# Substitutions in a minibinder against a *Klebsiella aerogenes* DUF3850 domain-containing protein

Target sequence: MEHHLKIAPVHFAAVADGLKHAELRANDRPFKTGDNIILSEYHHQKGYTGETVNVVITHVCNVGFIAPGYVMLSIDLIR

Starting binder sequence: QELSESEQNVELLEELIDIATENGFPFIKFENEYDDDEDEIYFTITFSRGKVKVEMDVYTKKKDLVKELKKVIKEVRKILKELQ

Predicted starting complex, target first:
Amino acid sequence: MEHHLKIAPVHFAAVADGLKHAELRANDRPFKTGDNIILSEYHHQKGYTGETVNVVITHVCNVGFIAPGYVMLSIDLIR
Amino acid sequence: QELSESEQNVELLEELIDIATENGFPFIKFENEYDDDEDEIYFTITFSRGKVKVEMDVYTKKKDLVKELKKVIKEVRKILKELQ
């Protein structure tokens, strides 16, 4: 399965540079290990920048007992 | 506006991710279990870089979670900085 998510520019840069390997997200869709995410760089006021990065979900942890409605996604950059 | 415990926990989890990113730990794994009978949370956070692994195991009452996450953040920041 392939997911499409927005990501703020500072976090986009960290993922694209191979430094950021986790994302805390609302558990609003069926995230599964092995799924792909296309992360589109999105500036809060300016909108989409046109840049994207692809990652694979390596682990899904429901953290709802800690942060209700959230999931912790472990991710790896795909080139 | 005052943050709820849930909102505080979200911010604290985001801070853990930031610490790993800042200290060059590309792999983060989070696992947790909840004991409904005792209202307790067990969670494990694993940070790794190549052969270097740091594993934090935490066991806490749900009501103490914000306090425990703050302690974990302090410890993780210290450990990962020393391994940098």
């Amino acid at each position: 399965m392939e997911h499409h998510l927005k990501i703020a520019p500072v976090h986009f840069a960290a993922v694209a540079d191979g430094l950021k390997h986790a994302e805390l997200r609302a558990n609003d869709r069926p995230f599964k290990t092995g799924d792909n995410i296309i992360l589109s760089e999105y500036h809060h006021q300016k909108g989409y920048t046109g840049e994207t990065v692809n990652v694979v979900i390596t682990h899904v942890c429901n953290v709802g007992f800690i942060a209700p409605g959230y999931v912790m996604l472990s991710i790896d950059l795909i080139r | 506006q005052e943050l709820s415990e849930s909102e505080q926990n979200v911010e604290l989890l985001e801070e853990l991710i930031d610490i790993a990113t800042e200290n060059g730990f590309p792999f983060i794994k989070f696992e947790n279990e909840y004991d409904d009978d005792e209202d307790e949370i067990y969670f494990t956070i694993t940070f790794s870089r190549g052969k270097v692994k740091v594993e934090m195991d935490v066991y806490t009452k749900k009501k103490d979670l914000v306090k425990e996450l703050k302690k974990v953040i302090k410890e993780v920041r210290k450990i990962l900085k020393e391994l940098q």

The target was a DUF3850 domain-containing protein from *Klebsiella aerogenes*. Its site comprised a largely hydrophobic set of strand residues (A22, L24, C61, Y70, M72 and S74), the loop residues L19, K20, H21, V63 and F65 to P68, and the helical residues H11 and A14. The 84-residue binder faced this site mainly with helix 1 and strands 1 and 2.

All structures and changes in binding described here came from prediction, not from measurement. Each trial was built on, and compared with, the best design up to that point, termed the incumbent.

## Trial 1: L13V/I17K/F30L

The triple substitution L13V/I17K/F30L in the binder greatly weakened predicted binding. L13 and I17 of helix 1 and F30 of strand 1 had together covered target A22, L24, C61, V63, I66 and M72. The variant could not be placed reliably on the target. Shrinking two hydrophobic side chains while adding a charge probably spoiled the fit, although their separate effects were not resolved.

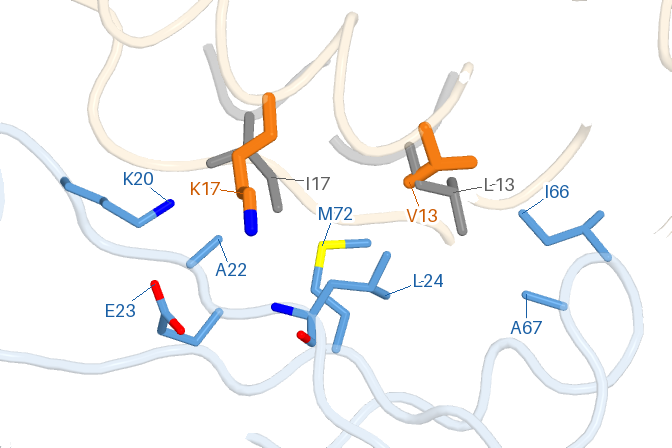
Binder L13V and I17K near target A22, L24, I66 and M72, with old side chains in gray, new ones in orange and target residues in blue. Throughout, dashed lines are the polar contacts of just the one model drawn; the text follows the consensus of the predictions, so the two can differ.

## Trial 2: V10I

With V10I, the binder was predicted to perform like the incumbent. V10 in helix 1 lay against target L24 and Y70. Isoleucine, also β-branched, kept these contacts and reached target A67 without evident benefit, so valine was retained.

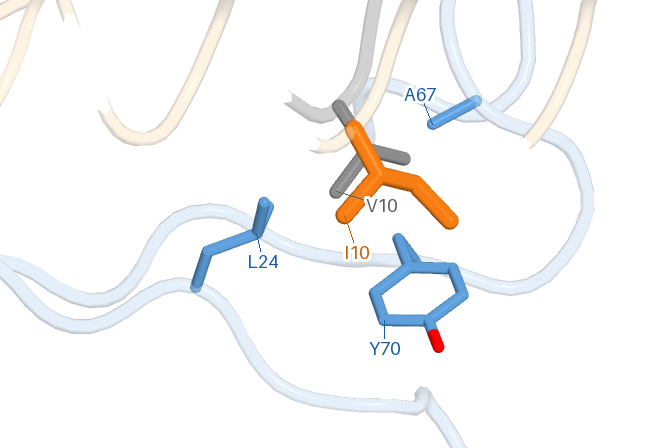
Binder V10I beside target L24, A67 and Y70.

## Trial 3: N9H

The computed affinity of the N9H variant came out behind that of the incumbent. At this helix 1 position, both asparagine and histidine touched target I66 and hydrogen-bonded to its backbone. The contacts therefore did not explain the loss.

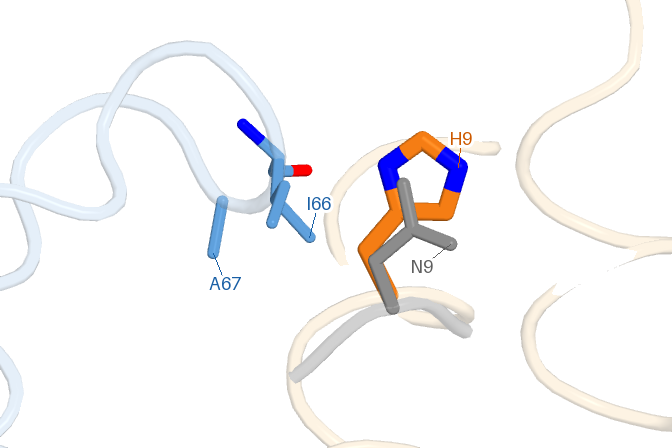
Binder N9H beside target I66 and A67.

## Trial 4: N9Y/K62L/L69Y

Introducing N9Y/K62L/L69Y weakened modelled binding. Y9 still touched target I66 but lacked the hydrogen bond to its backbone. In binder helix 2, K62 and L69 had grazed target F65 and I66, respectively, and their replacements made no stable contact. Binder N32 gained contact with target F65, while binder L13 and F43 lost target I66. A looser hold on I66 may have been responsible, but no single substitution could be blamed.

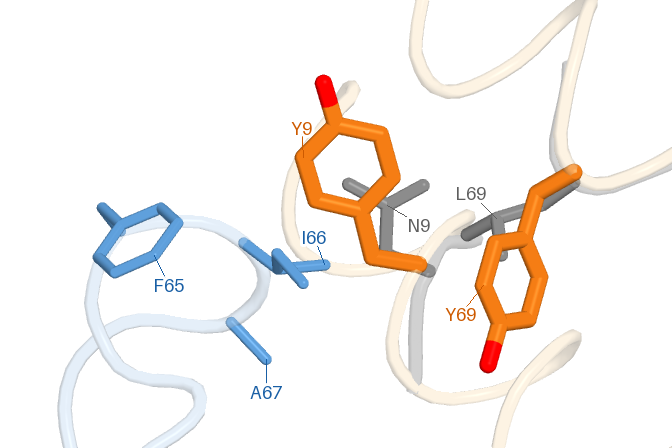
Binder N9Y and L69Y near target F65, I66 and A67.

## Trial 5: V10M

The binder carrying V10M was predicted to underperform the incumbent. Methionine kept target L24 and Y70 and added A67, just as isoleucine had, so the contacts did not distinguish the two. A compact, branched side chain may suit this spot better than a flexible one that must become ordered on binding.

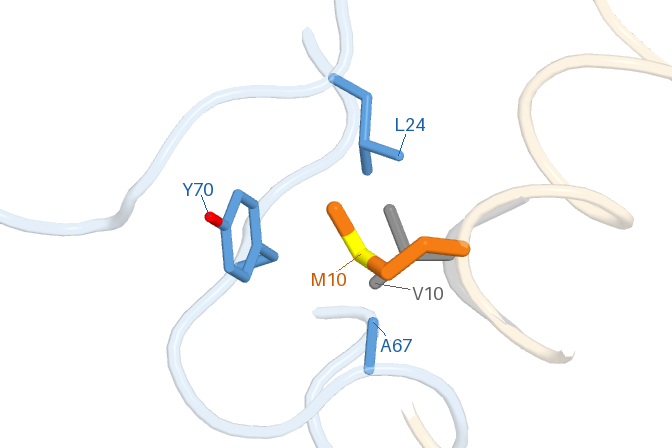
Binder V10M beside target L24, A67 and Y70.

## Trial 6: K62E

The predicted affinity of the K62E variant came out even with that of the incumbent, and lysine was kept. This charge reversal in helix 2 removed a marginal contact with target F65. Binder N32 and F43 gained contact with target F65 as binder Y34 lost it. Binder F27 also reached target S74, and N32 lost its hydrogen bond to the target N62 backbone. These shifts may have been minor or may have offset one another.

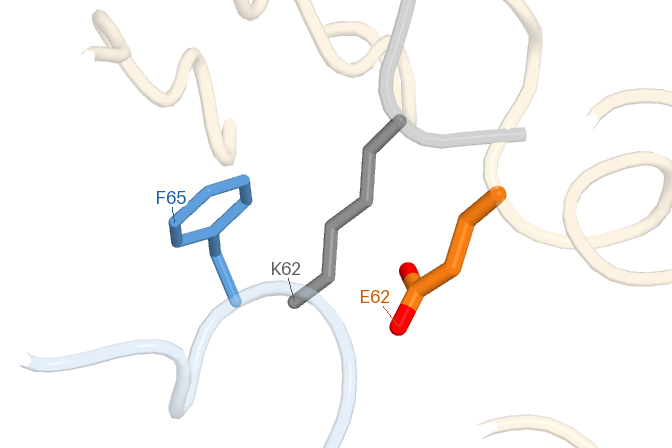
Binder K62E near target F65.

## Trial 7: L13M

The helix 1 substitution L13M weakened predicted binding. Like leucine, methionine met target L24, V63, I66 and M72, but binder F43 lost contact with target I66. This suggested that the shape of leucine mattered as well as its hydrophobicity.

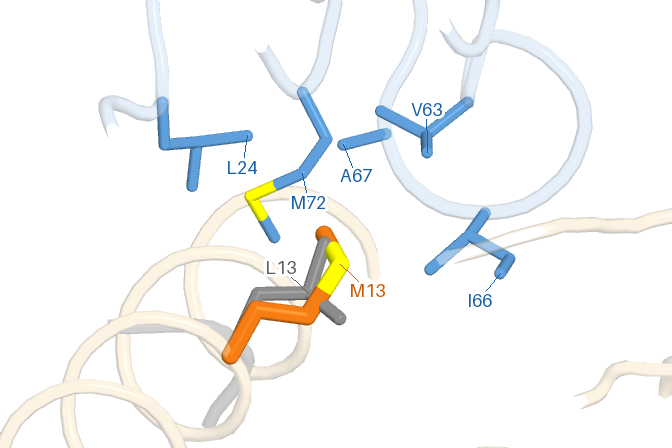
Binder L13M among target L24, V63, I66 and M72.

## Trial 8: F30Y

When F30Y was modelled, the binder underperformed the incumbent. The strand 1 ring still rested on target C61, V63, I66 and M72, while binder F43 again lost target I66. The added hydroxyl was probably hard to accommodate in such nonpolar surroundings.

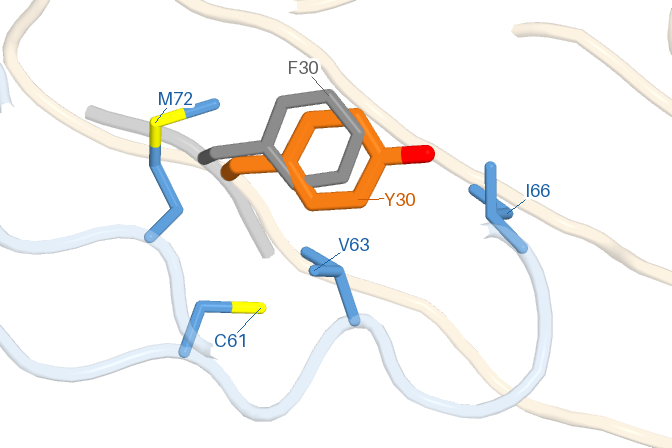
Binder F30Y among target C61, V63, I66 and M72.

## Trial 9: L65F

In computed affinity, the L65F variant fell behind the incumbent, which was still the starting design. Both side chains reached target I66 from binder helix 2, but with phenylalanine present, binder F43 no longer did. The larger ring may have crowded the packing around I66.

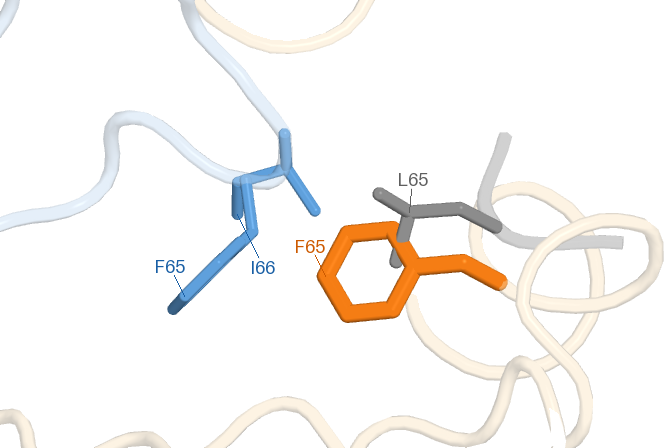
Binder L65F beside target F65 and I66.

## Trial 10: N32P

The strand 1 substitution N32P strengthened predicted binding, and the variant became the incumbent. Asparagine had hydrogen-bonded to the backbone of target N62, whereas proline lay against target F65, which binder F43 now also touched. Elsewhere, binder S6 and I28 lost their packing against target P68 and A22, respectively, and the binder P26 backbone lost its hydrogen bond to target H21. Proline rings pack well against aromatic rings, and better burial of F65, perhaps aided by a stiffer backbone, plausibly outweighed these losses.

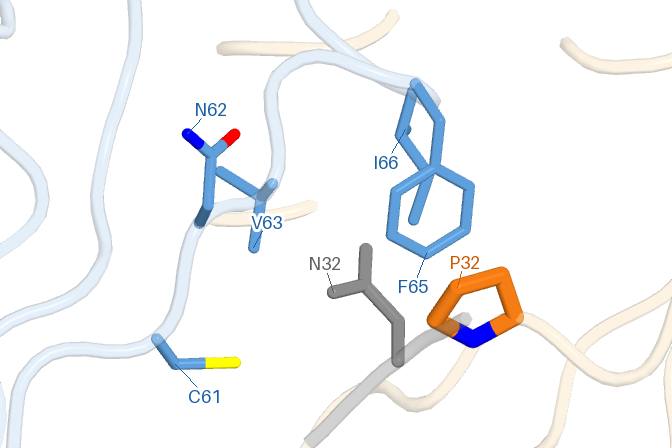
Binder N32P near target N62, V63, F65 and I66.

## Trial 11: F43W

With F43W added to the N32P design, the binder was predicted to underperform the incumbent by a wide margin. Both residues contacted target F65 and I66 from strand 2, so no lost contact accounted for the drop. The indole may have been too bulky for the space beside this target loop.

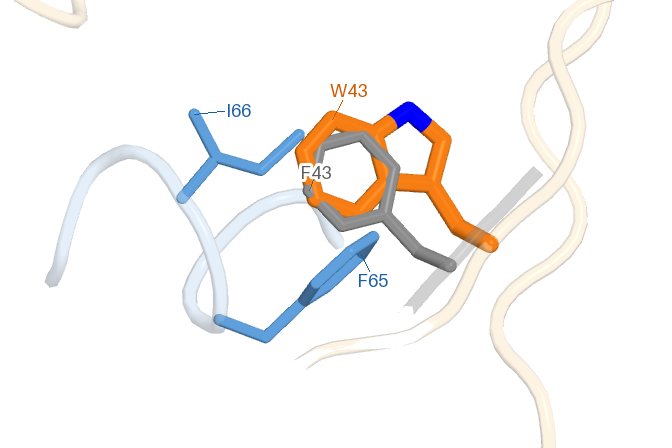
Binder F43W beside target F65 and I66.

## Trial 12: P26E

The modelled affinity of the P26E variant came out far behind that of the incumbent. Position 26, in the binder loop between helix 1 and strand 1, touched target H21 before and after. The contacts offered no explanation, although a long, negatively charged side chain may have been poorly suited there.

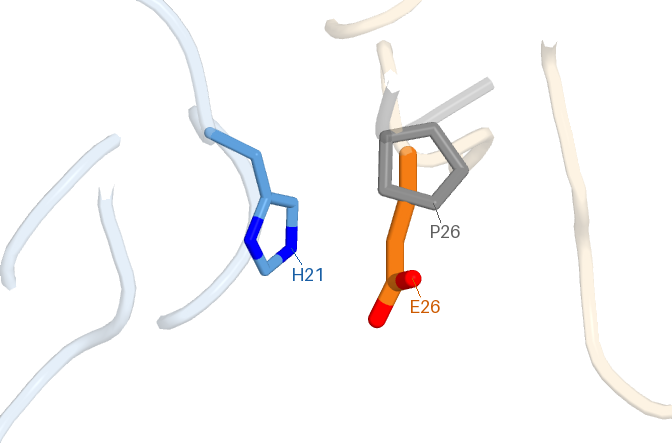
Binder P26E beside target H21.

## Trial 13: E14Y/F27W/I41V

The combination E14Y/F27W/I41V left predicted binding about as it was and was not carried forward. In helix 1, Y14 kept contact with target L24 and added a hydrogen bond to its backbone. In strand 1, W27 met target H21 and D76 in place of H59, and in strand 2, V41 still touched target F65. Binder P26 gained contact with target L19 and a backbone hydrogen bond with target H21, and binder I28 regained target A22. However, binder L13 lost target V63 and binder T21 lost target K20, which may have cancelled the gains.

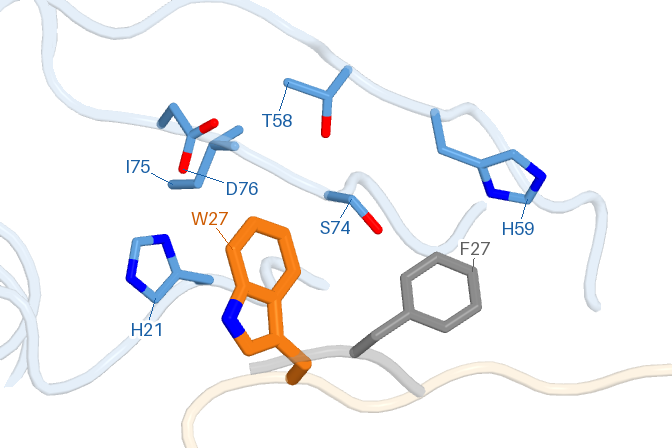
Binder F27W near target H21, H59, S74 and D76.

## Trial 14: L13E/E14Q/P26V

The binder carrying L13E/E14Q/P26V was predicted to fall far short of the incumbent, and no reliable bound arrangement emerged. Previously, binder L13 had covered target L24, V63 and I66, E14 had touched target L24, and P26 had touched target H21. Placing a carboxylate against the hydrophobic surface under position 13 was a likely cause, but L13E was not tested alone.

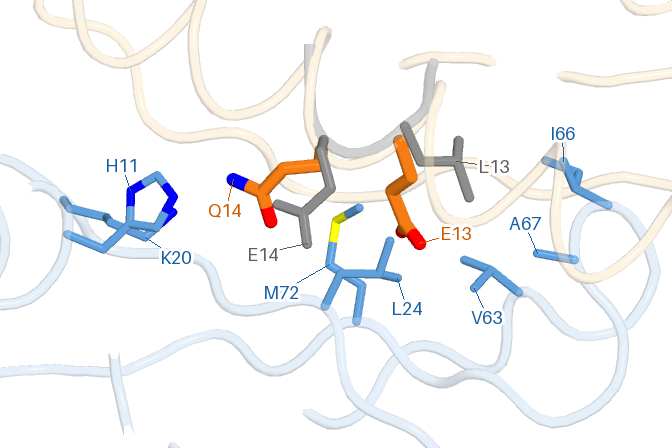
Binder L13E and E14Q, with the variant laid onto the earlier design's pose, near target L24, V63, I66 and M72.

## Trial 15: S6T/K29S/Y42G

The predicted affinity of the S6T/K29S/Y42G variant came out ahead, and all three substitutions joined N32P in the incumbent. In helix 1, S6 had only brushed target A67 and P68, whereas T6 settled against both and against target Y70. K29S in strand 1 removed faint contacts with target H59 and C61, and position 42 in strand 2 had no stable target contact as either residue. The extra methyl group of threonine offered the most direct explanation, but the other substitutions could also have contributed.

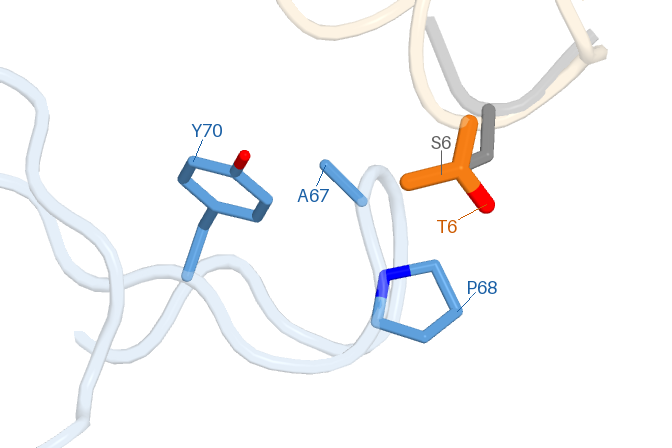
Binder S6T beside target A67, P68 and Y70.

## Trial 16: P26T

The loop substitution P26T left computed binding essentially unchanged, and proline was retained. Threonine preserved the contact with target H21. Although the backgrounds differed, this suggested that the P26E penalty arose from the charge or length of glutamate more than from the loss of proline.

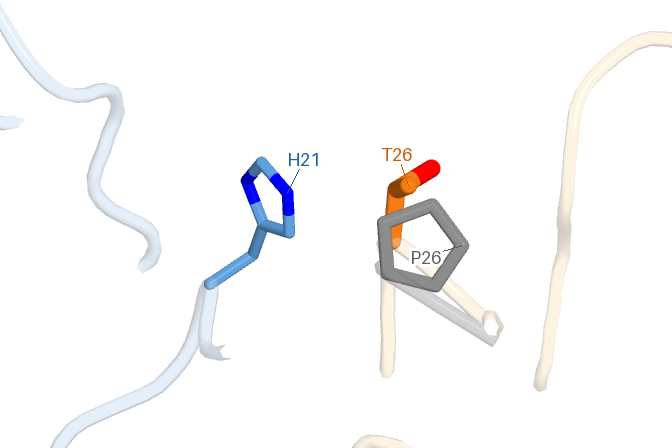
Binder P26T beside target H21.

## Trial 17: F30W

When F30W was modelled, the binder greatly underperformed the incumbent. F30 had rested on target V63, I66 and M72, and tryptophan kept these contacts while adding target C61. Taken with F30Y, the result suggested a space that fitted phenylalanine and had little tolerance for added bulk or polarity.

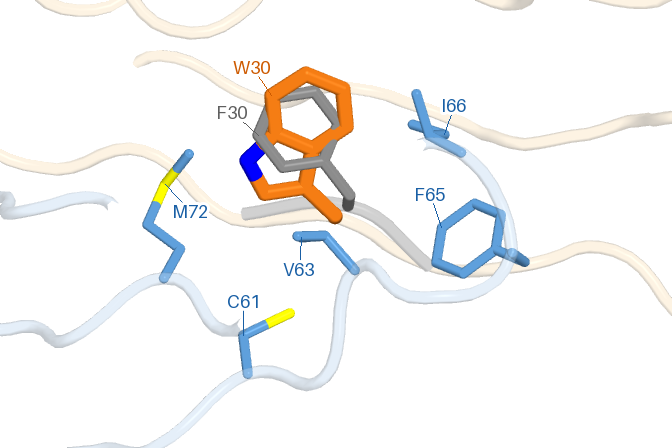
Binder F30W among target C61, V63, I66 and M72.

## Final design: S6T/K29S/N32P/Y42G

The best design combined the substitutions of trials 10 and 15. It was predicted to bind far better than the starting design, and its interface was modelled with confidence.

Final binder sequence: QELSETEQNVELLEELIDIATENGFPFISFEPEYDDDEDEIGFTITFSRGKVKVEMDVYTKKKDLVKELKKVIKEVRKILKELQ

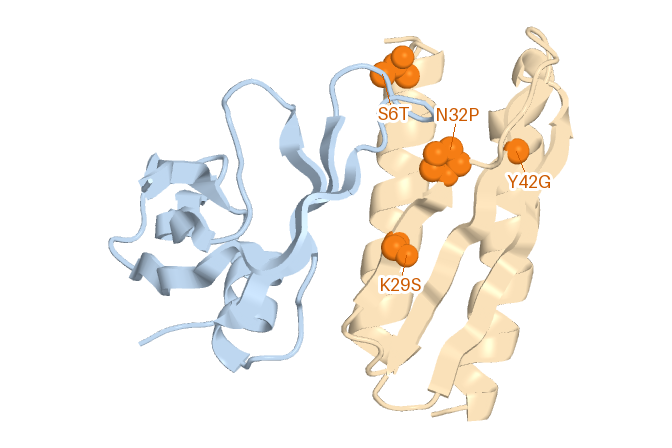
The final complex, with the target in pale blue, the binder in pale orange and the side chains that differ from the start as orange spheres.

## What the predictions favored

The predictions favored a closely fitted hydrophobic center, with binder L13, I17 and F30 covering target A22, L24, V63, I66 and M72. Leucine was preferred to methionine at position 13, and phenylalanine to larger aromatics at position 30; I17 was never varied alone. Around target F65 and I66, the favored binder residues were asparagine at 9, hydrogen-bonded to the I66 backbone, proline at 32, phenylalanine at 43 and leucine at 65. Near target Y70, small β-branched residues appeared suitable: valine or isoleucine at binder position 10 and threonine at 6, the last supported only in combination. Against target H21, either proline or threonine served at binder position 26.

The predictions argued against larger rings at binder positions 30, 43 and 65, methionine at 10 or 13, histidine at 9 and glutamate at 26. On evidence from combined substitutions only, they also disfavored tyrosine at 9 and charges at 13 or 17. Added contacts alone did not ensure better predicted binding; the gains came with modest nonpolar packing at the edges of the site while the central side chains were kept.